# Fitting a minibinder to a basic, loop-rich surface

A surface crowded with arginine and lysine poses a double chemical problem. These side chains end in positive charges, but their stems are largely nonpolar, so a binder can pair with the tips or pack against the stems. Any polar group it buries must also be compensated for the water it loses. Here such a site, formed mostly by loops, lay on a bacterial dinitrogenase iron-molybdenum cofactor biosynthesis domain-containing protein.

Target sequence: MKIAITSQNFRTITGHAGKTRRFLVYADDGQGNAIEVDRLDLSREMAMHEFRGDEHPLQAMDVLITGGCGQGFVRRMAAWGIQVLPTSETAPQAAAQAVLEGRPLPPPEPHQH

Starting binder, with 67 residues and three helices: SEEEEVEELYREYIPMGFSEEKLIAFLEYLIEYYAELVAEGAKLSRAERADFRAFIRLYRLLKRRQQ

Predicted structure:
């Protein structure tokens, strides 16, 4: 399972998923620990709001954690088989670990889309 | 203090493998990202506004060191 996290600053979970161009990628280390295995630092045209192509690095992901997104973004992720999990959690490793263990995330803040 | 916050923020990025030049480019992109969100009418959270201010200060610090 590969878990992408919208993280425009590479430090915290950020919102505005359709505009985000930077992602942290987490996976299981083989022992049940979520570890960062990759980072996506994409150009402006690769933000989903701008993206018009056929291939996107996010297509390899199973789950996407974000501080917030719109329903259009959720539908586009679902078309690629990606489950979107909005949350108010700010710590990427903690969120990825919870998802890996099947624990719920805190709900998102109401101001983020 | 603001100086303390900026120094702490800088220290978080050094282990990520950033050279000073690479960190400057990273911050330019990040600042542009926030500026575009605001220009399009998005509301930034309190945490996002604090980040935006801190990243601008770090960027200015690093740009002065290039001179």
């Amino acid at each position: 399972m590969k878990i992408a996290i919208t993280s425009q600053n590479f430090r915290t979970i950020t919102g505005h998923a359709g505009k985000t161009r930077r992602f942290l990628v987490y996976a299981d280390d083989g022992q049940g620990n979520a570890i960062e295995v990759d980072r996506l630092d994409l150009s402006r045209e690769m933000a989903m709001h701008e993206f018009r192509g056929d291939e996107h690095p996010l297509q390899a992901m199973d789950v996407l954690i974000t501080g917030g997104c719109g329903q259009g973004f959720v539908r586009r992720m679902a078309a690629w088989g990606i489950q979107v999990l909005p949350t108010s959690e700010t710590a990427p490793q903690a969120a990825a670990q919870a998802v890996l263990e099947g624990r719920p995330l805190p709900p998102p803040e109401p101001h983020q889309h | 203090s603001e100086e303390e916050e900026v120094e702490e923020l800088y220290r978080e990025y050094i282990p990520m493998g950033f050279s000073e030049e690479k960190l400057i480019a990273f911050l330019e992109y990040l600042i542009e990202y926030y500026a575009e969100l605001v220009a399009e009418g998005a509301k930034l959270s309190r945490a996002e506004r604090a980040d935006f201010r801190a990243f601008i200060r770090l960027y200015r610090l690093l740009k002065r060191r290039q001179q």

Every structure here was predicted, and every binding outcome was inferred from those models rather than measured. Each trial altered the current lead, meaning the best design up to that point, and substitutions always refer to the binder.

## Trial 1: E48Q

E48Q neutralized a helix 3 glutamate that hydrogen-bonded to target H16. The binder bearing it was predicted to stick far worse than the starting design. It could not be placed confidently on the target. Glutamine can still form hydrogen bonds, so the charge may have mattered.

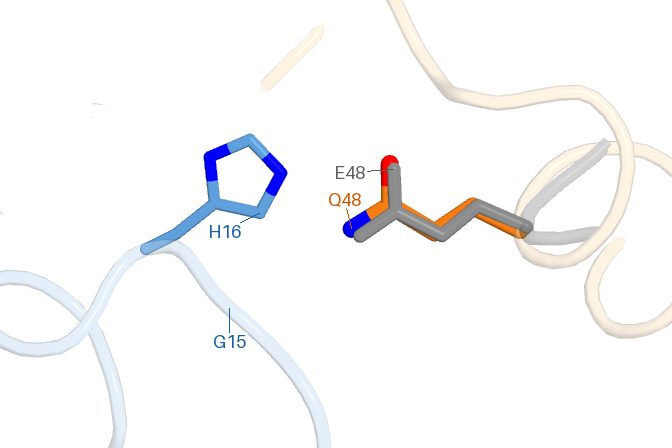
E48Q overlaid on the earlier pose, with the old side chain gray, the new one orange, and target G15 and H16 blue. Dashes in these pictures mark polar contacts in a single prediction; the text goes by what most predictions agree on, which may be fewer bonds.

## Trial 2: L9G+E12R

In helix 1, binder L9 and E12 both lay against target R11, with E12 forming a salt bridge. Under L9G+E12R, predicted binding was worse. No reliable pose emerged. Lost packing, a more flexible helix or repulsion between arginines could each have contributed.

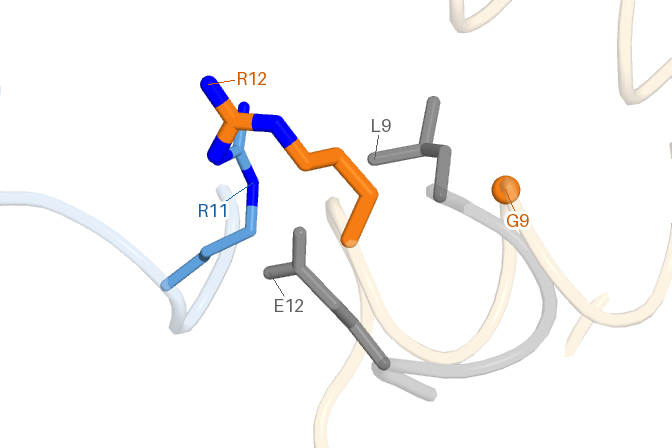
L9G+E12R overlaid on the earlier pose beside target R11.

## Trial 3: E48I

E48I replaced the hydrogen-bond partner of target H16 with a branched hydrocarbon. What it did was sharply reduce predicted binding. The binder's placement was again uncertain. With both a polar and a nonpolar replacement faring badly, the carboxylate itself seemed important.

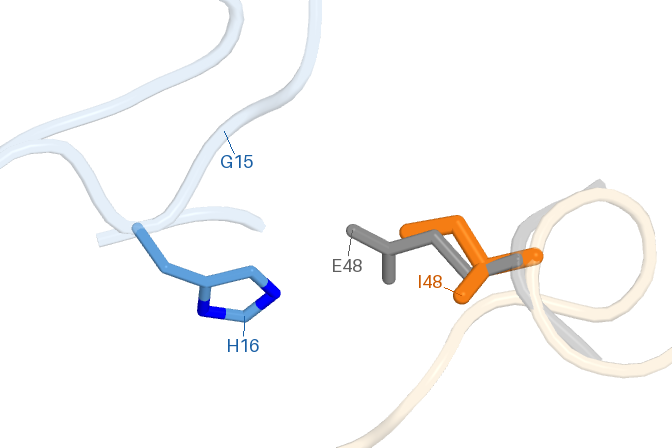
E48I overlaid on the earlier pose near target G15 and H16.

## Trial 4: F26E+Y33F

In helix 2, binder F26 packed against target N9, F10 and R22, while binder Y33 rested on target Q8 and K19. Engineered into the starting design, F26E+Y33F loosened predicted binding. The modelled complex was too uncertain to interpret, and this pair alone could not show which substitution was responsible.

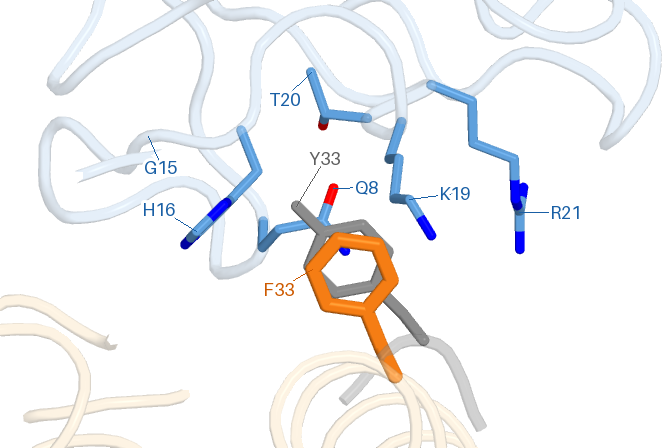
Y33F with target Q8, H16, K19 and T20.

## Trial 5: Y33F

Y33F alone removed the hydroxyl from the ring lying on target Q8 and K19. Its predicted effect was favorable, and the variant became the current lead. The ring kept those contacts and added target H16 and T20, while binder Y29 gained packing against target Q8. Without a hydroxyl to accommodate, the ring probably settled more snugly. This result also pointed to F26E as the harmful half of trial 4.

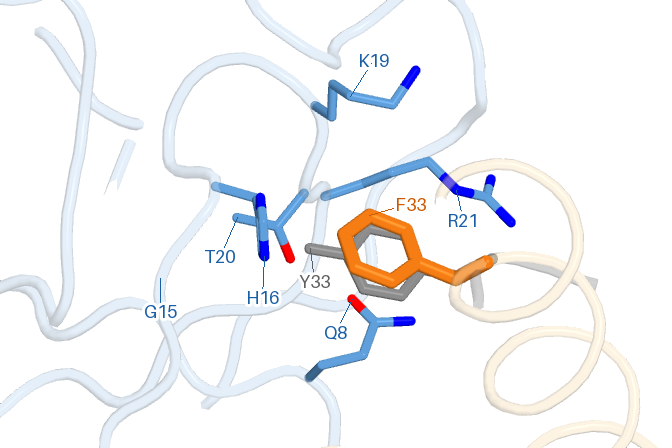
Y33F among target Q8, G15, H16, K19, T20 and R21.

## Trial 6: Y29E+A42I

Binder Y29 packed against target Q8, R21 and R22 and hydrogen-bonded to R21, whereas A42, in a binder loop, had no lasting contact. The binder bearing Y29E+A42I was predicted to stick better than the current lead, and both substitutions were kept.

Binder E29 formed a salt bridge with target R22, although it lay near the like charge of target D41, and binder I42 grazed target H16 and K19. Binder E36 regained its starting salt bridge to target R44, while binder F33 lost contact with target H16. Charge pairing, added nonpolar surface or both may have helped.

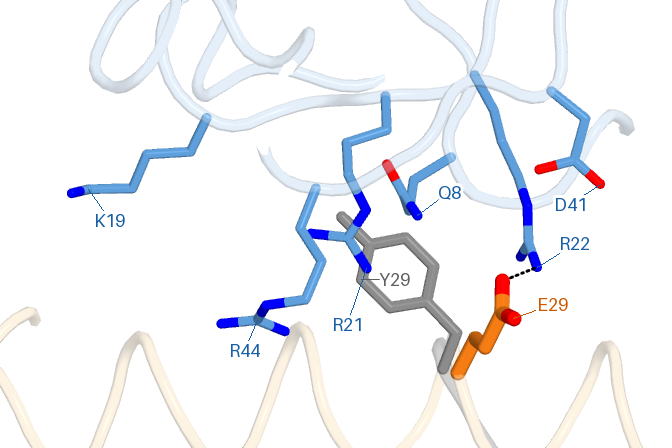
Y29E with target Q8, R21, R22, D41 and R44.

## Trial 7: F26D+L37E

Binder F26 covered target N9, F10 and R22, and binder L37 lay against target H16 and K19. Under F26D+L37E, predicted binding was far worse. No dependable pose was found. Acids apparently could not replace these two nonpolar side chains at once, even beside basic residues.

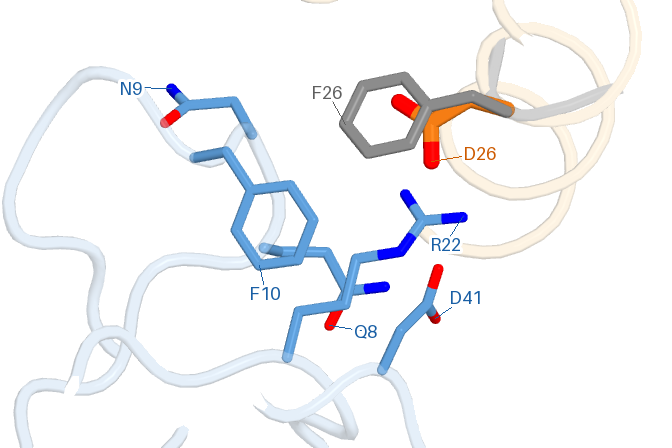
F26D overlaid on the earlier pose near target N9, F10, R22 and D41.

## Trial 8: Y13A

Y13, in binder helix 1, hydrogen-bonded to the backbone of target N9 and leaned on target R11. What Y13A did was greatly reduce predicted binding. Alanine made no persistent contact, and binder M16 lost its packing against target F10 and R39, although binder D51 recovered a salt bridge to target R11. The tyrosine probably anchored this stretch of helix.

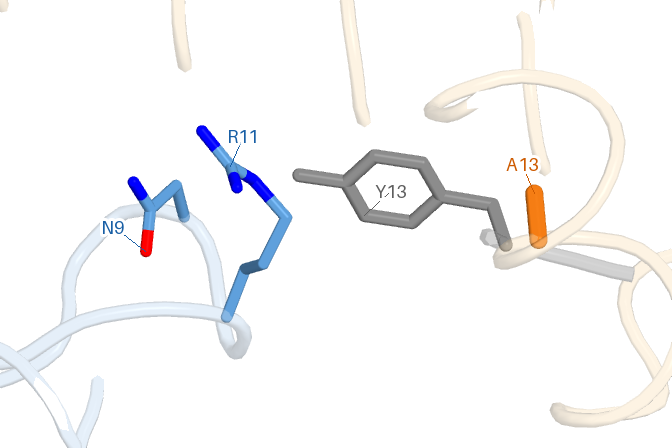
Y13A beside target N9 and R11.

## Trial 9: F55Y

F55Y added a hydroxyl to a helix 3 ring that rested on target N9. Engineered into the current lead, it tightened predicted binding and was carried forward. The tyrosine hydrogen-bonded to target N9 and R11. This was the reverse of the exchange at binder position 33, suggesting that a hydroxyl pays its way where polar partners are within reach.

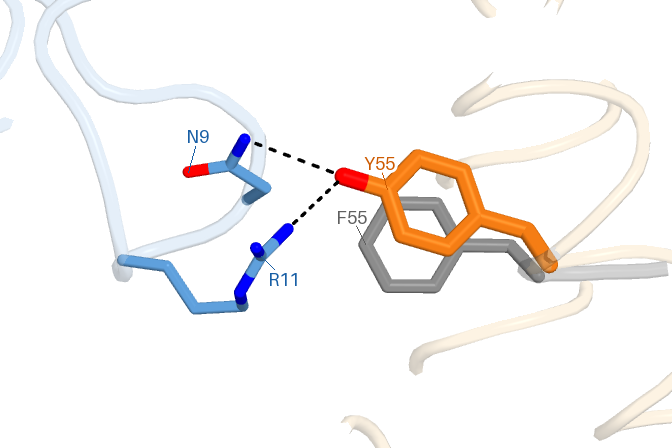
F55Y beside target N9 and R11.

## Trial 10: E12Q+Y13G

Binder E12 formed a salt bridge with target R11, while binder Y13 engaged that arginine and the backbone of target N9. The predicted effect of E12Q+Y13G was strongly detrimental. Both new residues only brushed the target, and binder L9 and M16 lost their packing, although binder E48 gained some against target H16. The resemblance to Y13A suggested that losing the ring explained much of the damage, but neither substitution was tested alone.

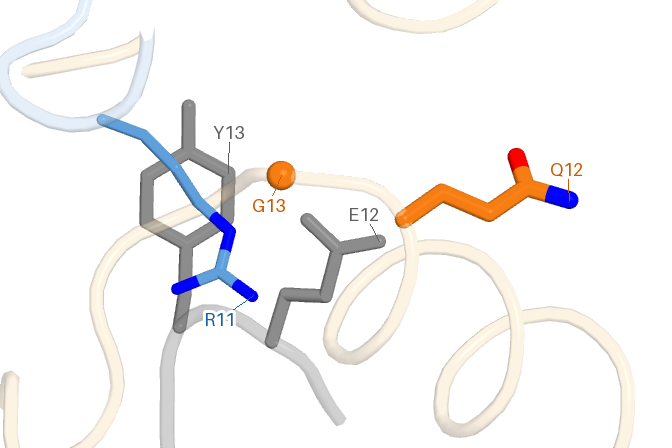
E12Q+Y13G near target R11, with the old binder overlaid on the new pose.

## Trial 11: E12Q+L30E

Binder E12 paired with target R11, and L30, in binder helix 2, packed against target Q8 and N9. The binder bearing E12Q+L30E was predicted to stick far worse than the current lead. Its Q12 still touched target R11, without the salt bridge. Its E30 kept target Q8, lost N9 and formed a salt bridge with R22. That new bridge may have been too little to repay the lost one and the cost of removing water from a carboxylate.

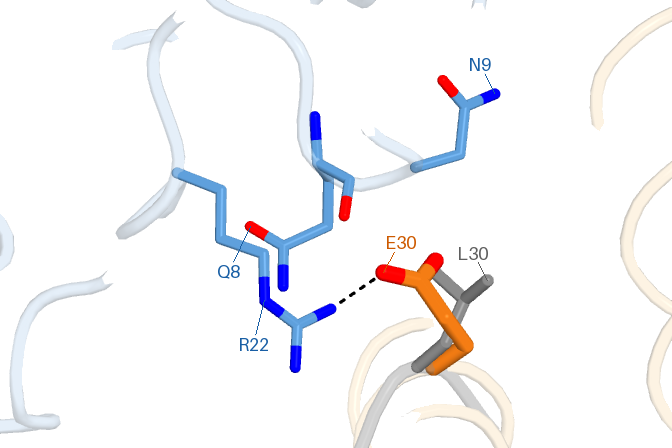
L30E with target Q8, N9 and R22.

## Trial 12: L37D

L37D put a short acid where leucine had packed against target H16 and K19. Under this substitution, computed binding was far worse. Yet the aspartate hydrogen-bonded to target H16 and formed a salt bridge with target K19, which also gained contacts from binder F33 and E36. Meanwhile, binder E40 lost its bridge to that lysine, and binder E48 lost its bond to the histidine. The aspartate seemingly took over partners that were already satisfied, while giving up the leucine's packing.

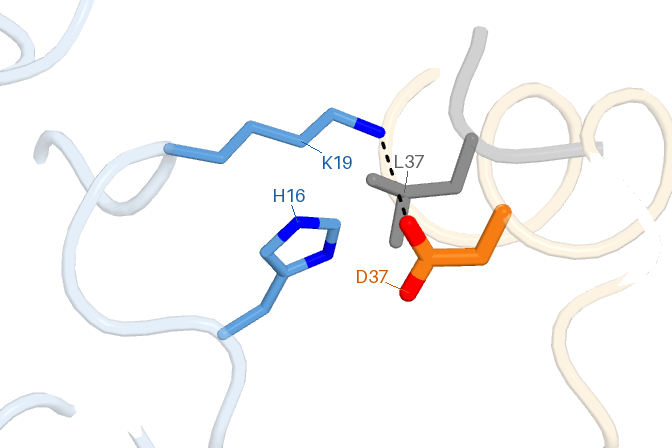
L37D beside target H16 and K19.

## Trial 13: F33L+E36D

Binder F33 lay across target Q8, K19 and T20, and binder E36 formed a salt bridge with target R44. What F33L+E36D did was cut predicted binding steeply. The leucine reached only target Q8, and the aspartate held no contact. Both substitutions preserved the general chemistry but shrank the side chain, so lost reach was the likely cause.

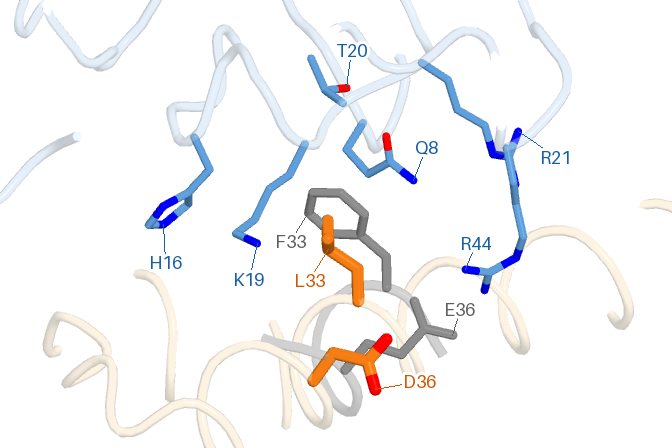
F33L+E36D with target Q8, K19, T20 and R44.

## Trial 14: P15A+M16Q

In helix 1, binder P15 had no regular partner on the target, while binder M16 packed against target F10 and R39. Engineered into the current lead, P15A+M16Q tightened predicted binding, and both were retained. The glutamine hydrogen-bonded to target R39 and the backbone of target F10, while the alanine stayed out of contact. The new bonds may have helped, as may removing a proline from a helix, and the trial could not separate the two.

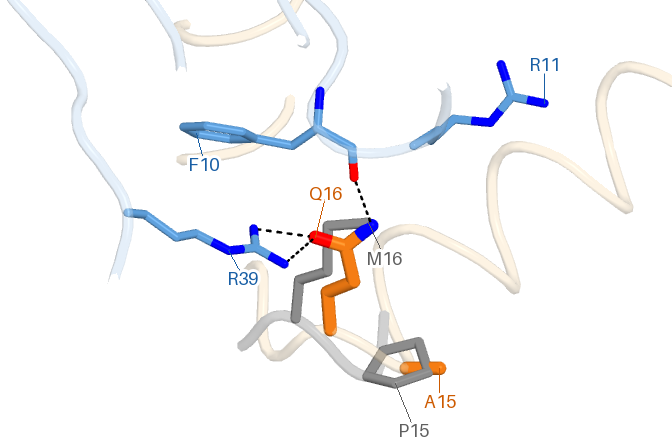
P15A+M16Q with target F10, R11 and R39.

## Trial 15: E40Q+Y55H

Binder E40 formed a salt bridge with target K19, and binder Y55 hydrogen-bonded to target N9 and R11. The effect of E40Q+Y55H on modelled binding was detrimental. Glutamine reduced the salt bridge to a hydrogen bond, and the shorter histidine scarcely reached the tyrosine's partners. Either loss could have accounted for the result.

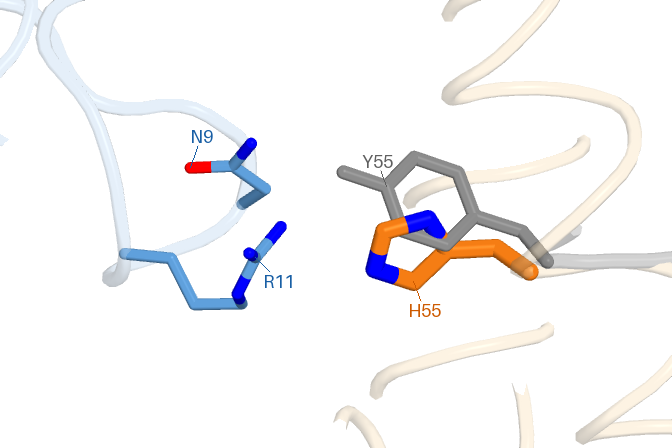
Y55H beside target N9 and R11.

## Trial 16: F33Q

F33Q exchanged the ring on target Q8, K19 and T20 for a flexible amide. The binder bearing it was expected to stick worse than the current lead. Glutamine packed only against target Q8, though it hydrogen-bonded to the backbone of target K19, and binder E29 gained a salt bridge to target R21. These polar additions apparently did not make up for the ring's broad contact.

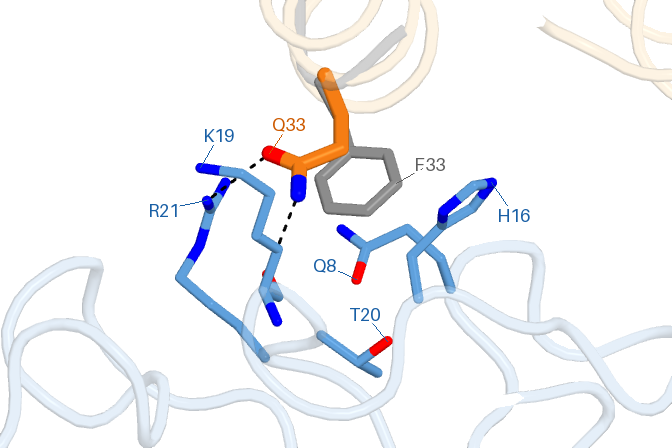
F33Q with target Q8, K19, T20 and R21.

## Trial 17: K22E+I42T

K22, in binder helix 2, made no sustained contact, while binder I42 by now packed against target K19. Under K22E+I42T, predicted binding was far worse. The variant had no trustworthy pose. Threonine may have weakened the loop's packing, or the charge reversal may have disturbed the binder, but the known contacts did not explain so large a drop.

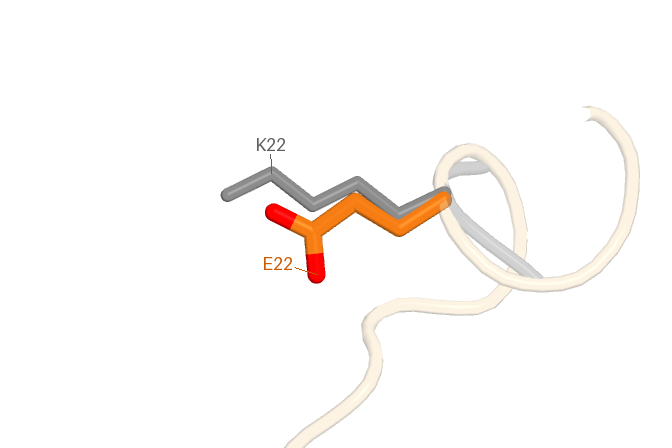
K22E overlaid on the earlier pose, with no target residue close enough to draw.

## Trial 18: F33Q+Y34H

Binder F33 covered target Q8, K19 and T20, while binder Y34 just skimmed target T14. What F33Q+Y34H did was reduce predicted binding. The glutamine retained only target Q8, and the histidine made no stable contact. Binder E29 paired with target R21 and was no longer close to target D41. As with F33Q alone, lost aromatic packing was a plausible cause.

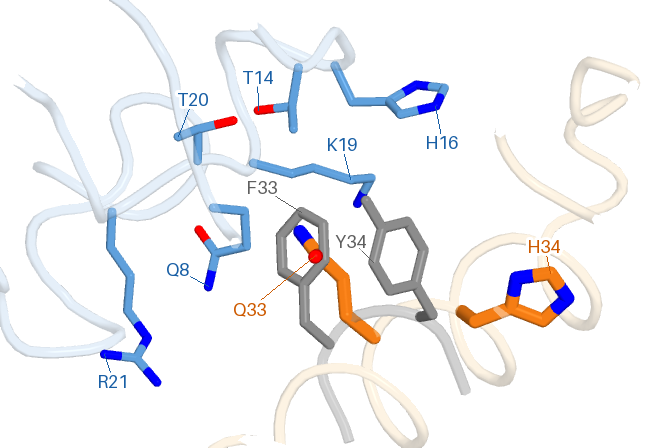
F33Q+Y34H with target Q8, T14, K19, T20 and R21.

## The resulting design

The best design came from trial 14. It carried P15A+M16Q+Y29E+Y33F+A42I+F55Y and was predicted to bind far better than the start, with a confidently modelled interface.

Final sequence: SEEEEVEELYREYIAQGFSEEKLIAFLEELIEFYAELVAEGIKLSRAERADFRAYIRLYRLLKRRQQ

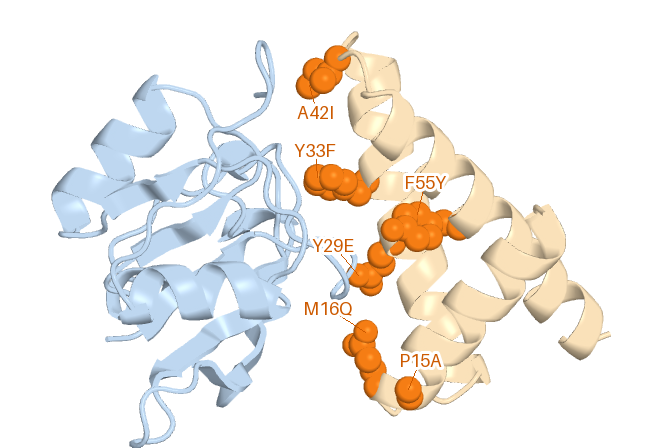
The whole final complex, with the target pale blue, the binder pale orange and the side chains that differ from the start as orange spheres.

## What this target wants from a binder

The predictions favored a nonpolar face on binder helix 2, despite the target's charge. Binder F26 covered target N9, F10 and R22, and binder L30 covered target Q8 and N9. Further along, binder F33 lay on target Q8, K19 and T20, and binder L37 on target H16 and K19. At position 33, phenylalanine was preferred to both tyrosine and glutamine.

Tyrosine was favored where its hydroxyl had a partner, at binder positions 13 and 55 beside target N9 and R11. Around these contacts, binder glutamates 12, 29 and 40 paired with target R11, R22 and K19 respectively, and glutamates 32 and 36 with target R44. The clearest case for an acid was binder E48, facing target H16. Binder Q16, E29 and I42 each arrived in a favorable pair of substitutions, so their individual value remained uncertain.

The predictions argued against stripping the ring from binder Y13, neutralizing binder E48 and, less directly, shortening side chains that reached the target. Every variant with an acid at binder position 26, 30 or 37 was also predicted to bind worse, even when it made a new salt bridge. On this basic surface, the models favored acids placed around an intact nonpolar patch.